# Mutations in a minibinder against a Microvirga DNA polymerase

The target was a DNA-directed DNA polymerase from Microvirga, or possibly one domain of it.

Target sequence: MPASDPQNQTVERFWIADTETTGLSVEDGDRIIELGAVEVVNRVRTGRTFHSYINPEGRRISYGSFEAHGIHDTVVQDAPLFGEVYPRFCRMVGDAPLVIHNAPFDVGFINDACRRDGLPPLPNPIINSIDTASLIWPGRTVNLDAVAGRLGLFDPERAKKHDAIRDCTLLADVWIRMLALRENPQSQNDLFAGPQPSNMTSPAVAVRGWSTKLL

Starting binder sequence: QKWLPVDVVFPLSDLNNPGAILKVTIEGKNYDATLLNAKIEDGKVYILAEAEIDGKLKTLFIEFDVKDIEVV

Every structure and every effect on binding described here was computed rather than measured.

## Trp3Ile + Leu12Met

Trp3Ile + Leu12Met was predicted to be tolerated, and the starting design remained the baseline. In the binder's N-terminal loop, Trp3 had rested against target Trp210, Ser211 and Thr212, and the smaller isoleucine lost only Ser211. In the helix, Met12 kept the contact with target Val205 and the backbone pairing with Pro203, but dropped a hydrogen bond to Ser202. Other hydrophobic side chains apparently did most of the same work.

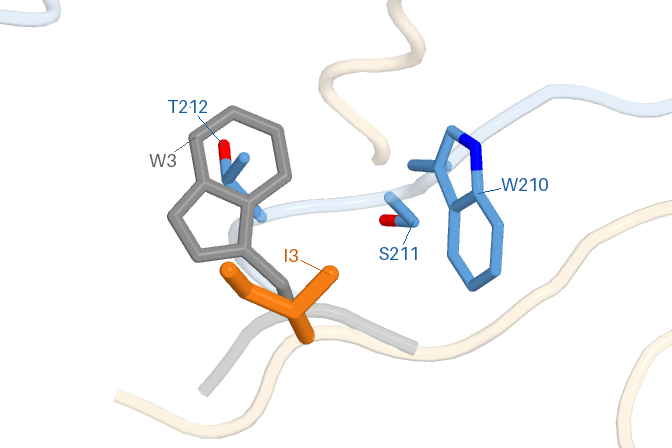
Trp3Ile is shown with the old side chain in gray, the new one in orange, and target Trp210, Ser211 and Thr212 in blue. Only one of the repeated predictions is pictured each time, with dashes for its possible hydrogen bonds; some don't hold up in repeat predictions, and the text doesn't count them.

## Val8Leu + Glu70Asn

Predicted affinity held roughly steady with Val8Leu + Glu70Asn, and neither mutation was kept. Binder position 8, in the first strand, still paired with target Val207, as did position 70, in the C-terminal loop, with target Ala206. These hydrogen bonds joined backbone to backbone, which probably made them insensitive to the side-chain swaps.

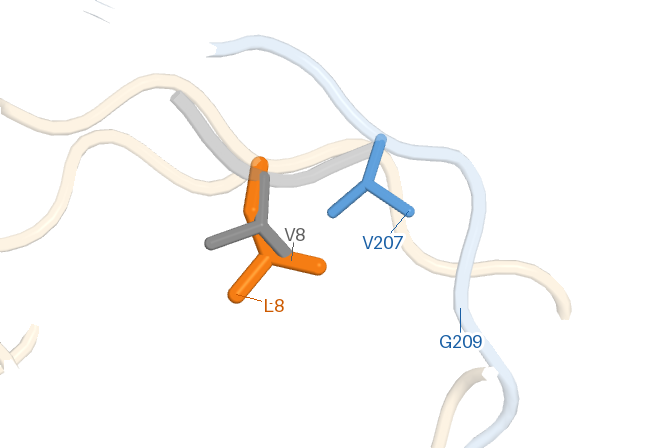
Val8Leu is shown beside target Val207 and Gly209.

## Asp7Tyr + Leu36Ala

Asp7Tyr + Leu36Ala was predicted to be severely damaging and was discarded. The binder's first-strand Asp7 had formed a salt bridge with target Arg208, while its third-strand Leu36 had lain against target Ala146 and Phe192. The mutant could not be placed reliably, so its contacts were unknown. Losing the charge, the hydrophobic bulk or both could have been responsible.

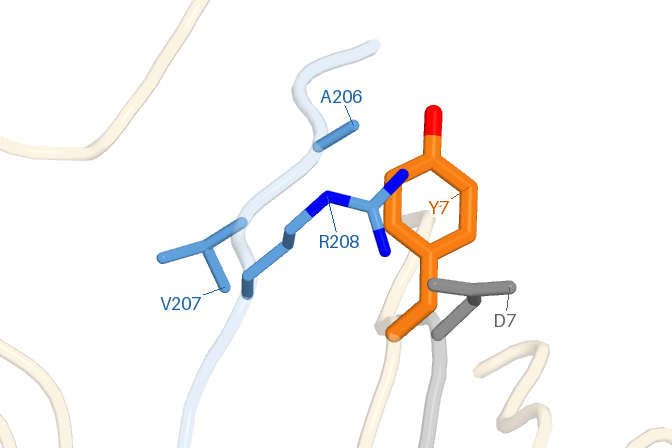
Asp7Tyr appears with target Ala206, Val207 and Arg208.

## Ile62Met + Ile69Leu

Predicted affinity rose with Ile62Met + Ile69Leu, which became the baseline. In the binder's fifth strand, Ile62 had only grazed target Trp210 and Ser211, whereas the longer, flexible methionine settled against Thr212. In the C-terminal loop, Leu69 retained target Val207 but lost Val205. The binder's N-terminal segment also shifted its contacts from target Gly209 and Trp210 toward Thr212 and Lys213. Methionine's reach may have helped, but neither mutation was tested alone.

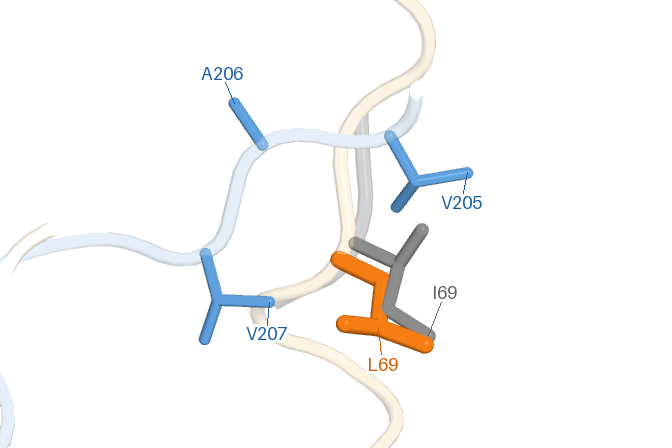
Ile69Leu is drawn alongside target Val205, Ala206 and Val207.

## Glu63Arg + Phe64Ala

The fifth-strand pair Glu63Arg + Phe64Ala was predicted to impair binding and was not retained. Binder Glu63 had made a salt bridge with target Lys160, which arginine gave up, lying against target Trp210 instead. Ala64 still touched target Val207 and Trp210, though it offered much less surface than phenylalanine. Binder Glu41 and Asp42 also ended up near the similarly charged target Glu157. Poorer electrostatics and thinner packing were both plausible causes.

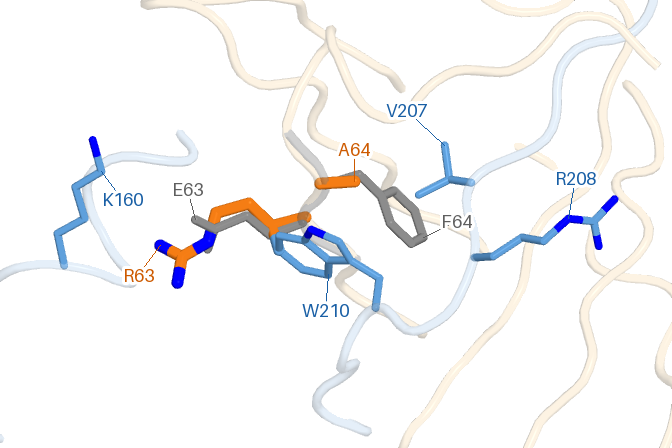
Glu63Arg + Phe64Ala is shown with target Lys160, Val207, Arg208 and Trp210.

## Leu36His + Lys58Arg

With Leu36His + Lys58Arg, predicted affinity fell sharply, and the baseline stood. Binder Leu36 had contacted target Ala146, while fifth-strand Lys58 had merely brushed target Thr141. No dependable model of the new complex emerged. A polar ring in place of leucine seemed a likelier culprit than an exchange of positive side chains, although the design did not separate them.

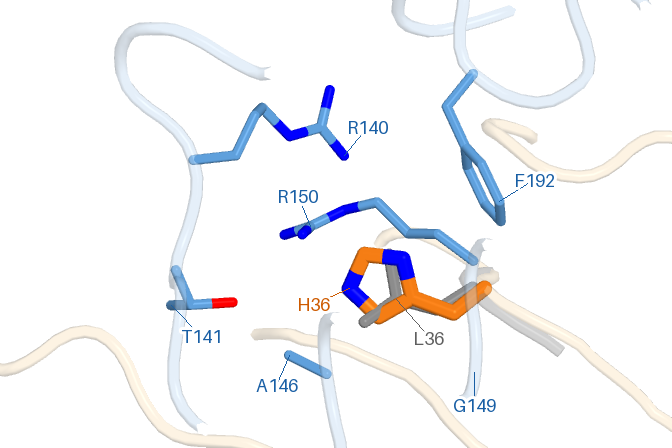
Leu36His appears among target Arg140, Thr141, Ala146, Gly149, Arg150 and Phe192.

## Gly19Tyr + Tyr46Phe

Gly19Tyr + Tyr46Phe was predicted to be damaging and was dropped. In the binder's second strand, Gly19 had paired with the backbone of target Gln196. Tyrosine made no lasting contact there, perhaps because the pairing needed glycine's conformational freedom. In the fourth strand, Phe46 preserved the packing against target Phe154 and Pro156 but, lacking a hydroxyl, lost the hydrogen bond to Lys160. Either loss could have mattered.

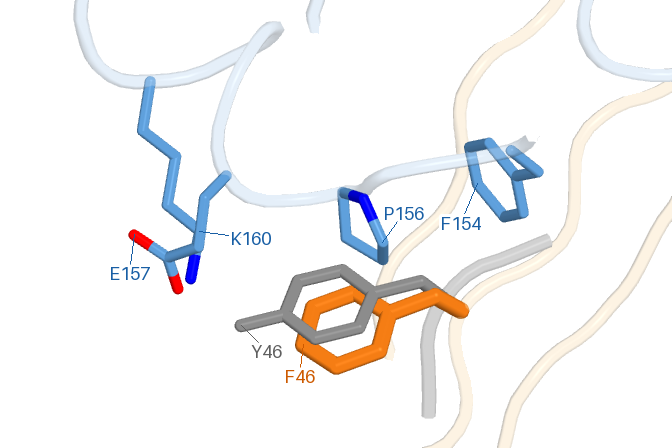
Tyr46Phe is drawn with target Phe154, Pro156, Glu157 and Lys160.

## Leu4Lys + Val8Ala

The first-strand mutations Leu4Lys + Val8Ala were predicted to be advantageous and joined Met62 and Leu69 in the baseline. Binder position 4 switched its backbone partner from target Thr212 to Ser211, while Ala8 stayed paired with target Val207. Nearby, binder Lys2 gained a backbone hydrogen bond to target Thr212, and binder Trp3 and Val6 returned to target Trp210 and Gly209, respectively. The benefit may have come from reseating the strand, since neither new side chain made an evident contact.

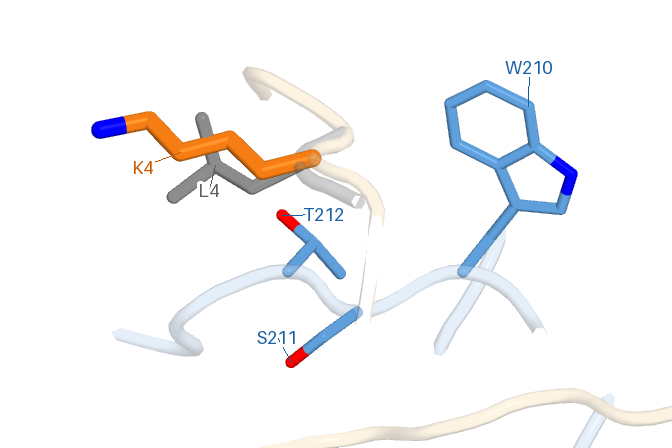
Leu4Lys is shown beside target Trp210, Ser211 and Thr212.

## Gln1Asp

Predicted affinity fell with Gln1Asp, so glutamine stayed. At the binder's N-terminus, Gln1 had hydrogen-bonded to the backbone of target Ala159. Aspartate, shorter and without a side-chain donor, only skimmed target Lys213 and Leu214. Binder Lys4 also slipped from target Ser211 back to Thr212, suggesting that glutamine had helped hold this segment in place.

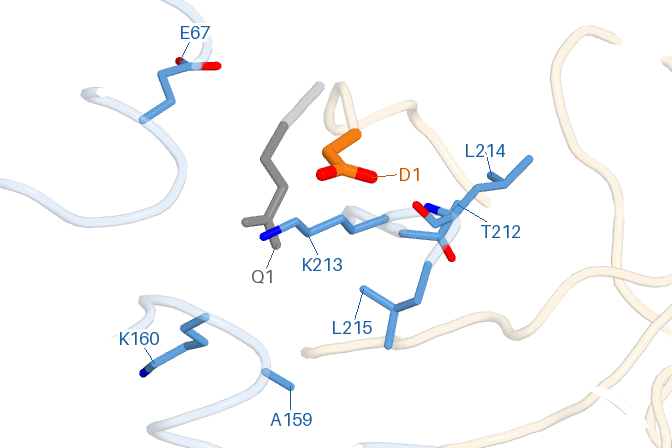
Gln1Asp appears with target residues including Ala159, Lys160, Lys213 and Leu214.

## Asn16Pro

Asn16Pro was predicted to impair binding and was set aside. Neither residue at this position in the binder's helix made a stable target contact. Nearby, however, binder Asp14, Pro18 and Ile21 lost interactions with target Ser198, Leu191 and Gln196, respectively. Proline restricts the backbone and lacks an amide hydrogen, so it may have distorted the helix and displaced its neighbors.

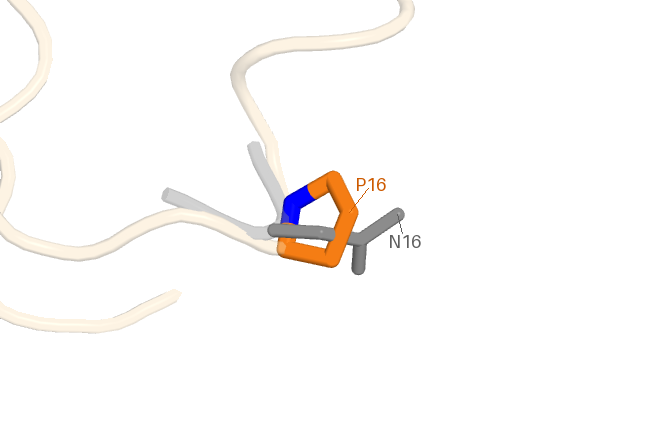
Asn16Pro is shown with no target residue near enough to draw.

## Lys2Gln + Leu35Pro

Lys2Gln + Leu35Pro lowered predicted affinity, leaving the baseline unchanged. Binder position 2 lost its backbone hydrogen bond to target Thr212, and binder Trp3 and Pro5 came away from target Trp210. In the third strand, Leu35 had made only glancing contact with target Phe192, and proline made none that persisted. Proline could also have disrupted the binder's sheet, so either mutation might have contributed.

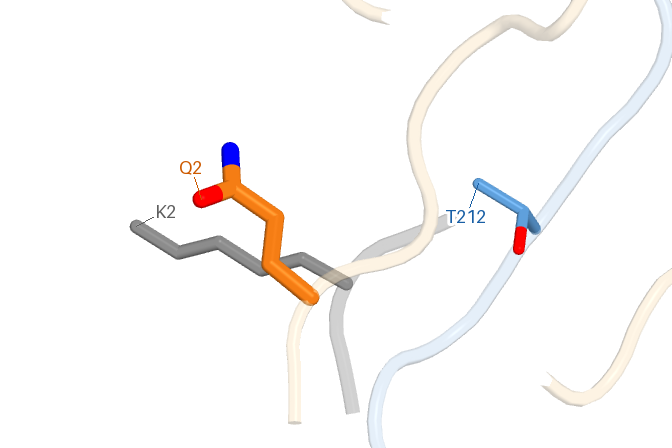
Lys2Gln is drawn next to target Thr212.

## Pro11Asn + Ile21Gln

The design carrying Pro11Asn + Ile21Gln fell in predicted affinity and was not kept. In the first strand, Asn11 retained target Ser202 and traded contact with Ser198 for a hydrogen bond to the Ala204 backbone. In the second, Gln21 still touched target Pro195 but lost isoleucine's backbone hydrogen bonds to Gln196 and Ser198. Beta-branched isoleucine favors an extended backbone and may have supported that pairing.

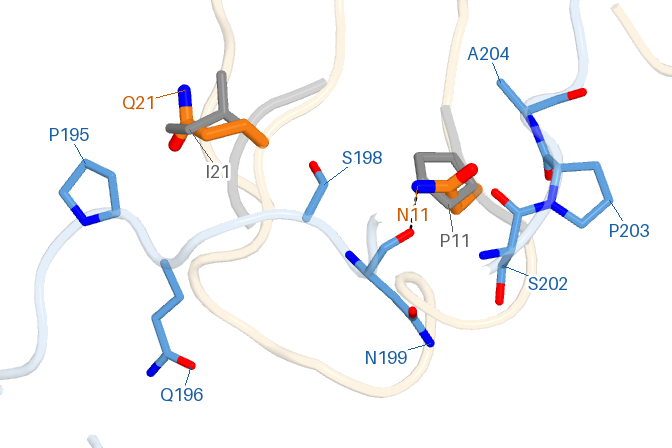
Pro11Asn + Ile21Gln is shown with target residues including Pro195, Gln196, Ser198, Ser202 and Ala204.

## Leu36Tyr + Tyr46Ile

Leu36Tyr + Tyr46Ile was predicted to impair binding severely and was rejected. Binder Leu36 had nestled among target Ala146, Arg150 and Phe192, while binder Tyr46 had covered target Phe154 and Pro156 and hydrogen-bonded to Lys160. The new complex was too uncertain to interpret. Alanine, histidine and tyrosine at position 36 had each accompanied a large predicted loss, suggesting a site suited to leucine's size and shape, though each came with a second mutation.

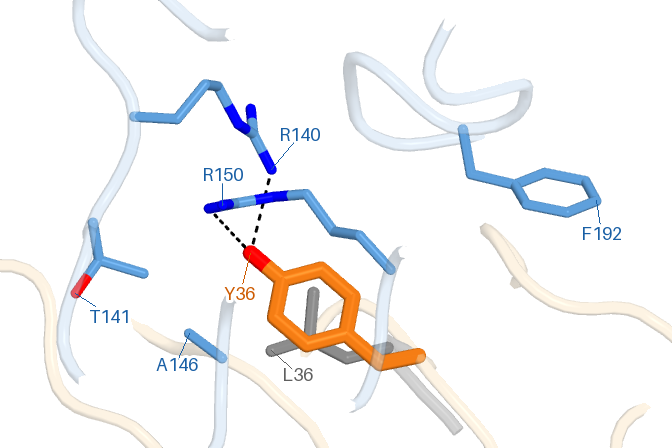
Leu36Tyr appears among target Arg140, Thr141, Ala146, Arg150 and Phe192.

## Lys58Ser

Lys58Ser was predicted to improve binding and entered the baseline. The binder's fifth-strand lysine had by now come to lie against target Lys213, whereas serine only lightly touched that residue and Thr141. No substantial new contact explained the gain, but removing a positive charge beside another plausibly relieved repulsion.

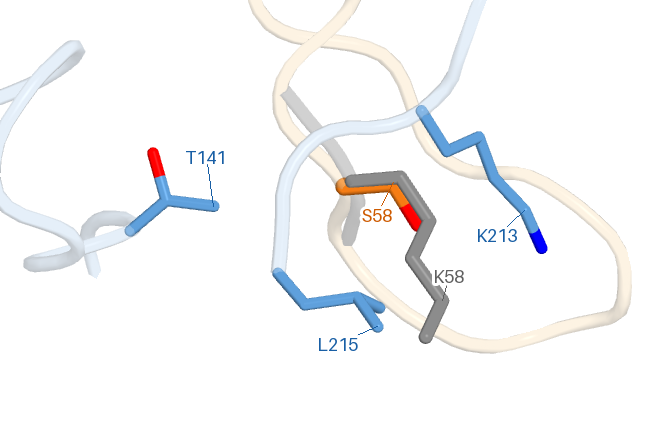
Lys58Ser is drawn with target Thr141, Lys213 and Leu215.

## Leu48Phe

Predicted affinity fell steeply with Leu48Phe, and leucine was retained. In the binder's fourth strand, Leu48 had fitted against target Asp145 and Phe154. The mutant gave no trustworthy binding arrangement. Since phenylalanine is also hydrophobic, its larger, rigid ring was probably the problem.

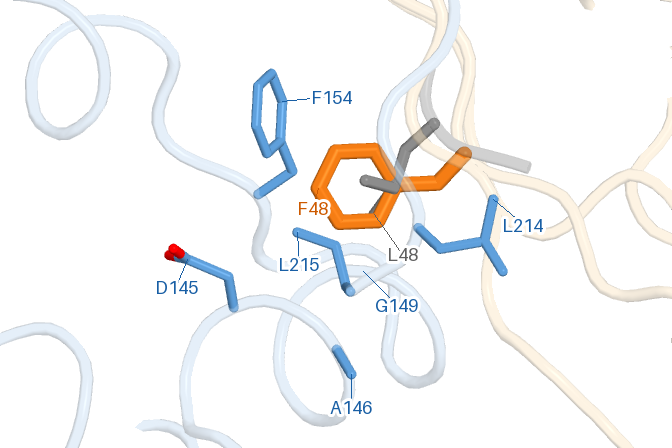
Leu48Phe is shown with target residues including Asp145, Ala146, Gly149 and Phe154.

## The resulting design and what the target favored

The best design carried Leu4Lys + Val8Ala + Lys58Ser + Ile62Met + Ile69Leu. Its predicted affinity was far above that of the starting binder, and its interface was modeled with confidence.

Final binder sequence: QKWKPVDAVFPLSDLNNPGAILKVTIEGKNYDATLLNAKIEDGKVYILAEAEIDGKLSTLFMEFDVKDLEVV

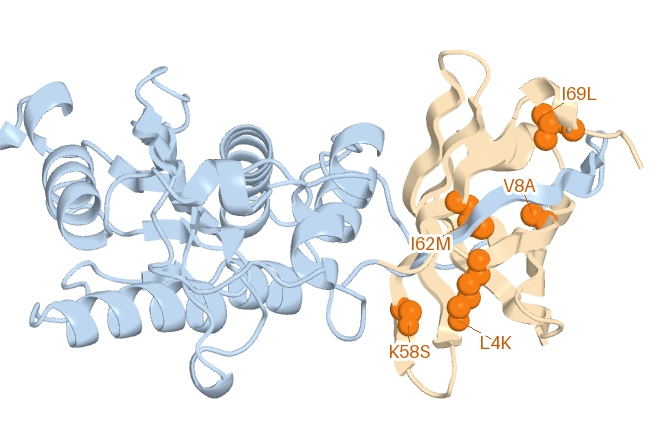
The whole final complex is shown with the target in pale blue, the binder in pale orange and the mutated side chains as orange spheres.

The predictions favored a binder that paired its backbone with the target's C-terminal stretch from Gln196 to Leu214, notably through binder positions 4, 6, 8, 10, 19 and 21, the fifth strand and the C-terminal loop. Side chains at 8 and 70 could vary, while Lys4 with Ala8, and Met62 with Leu69, were favored as pairs. Glutamine was preferred to aspartate at position 1.

On the binder's sheet, the models favored medium-sized aliphatic side chains at 48 and probably 36, with aromatic Tyr46 and Phe61 covering target Phe154 and Pro156. Binder acids met the target's basic residues: Asp7 with Arg208, Glu50 with Arg140 and Arg150, and Glu63 with Lys160. Near target Lys213, small, neutral serine suited position 58 better than lysine. The predictions argued against extra bulk at 48 and proline at 16 and, less directly, against replacing Leu36, Gly19 or Ile21 or removing the acids at 7 and 63.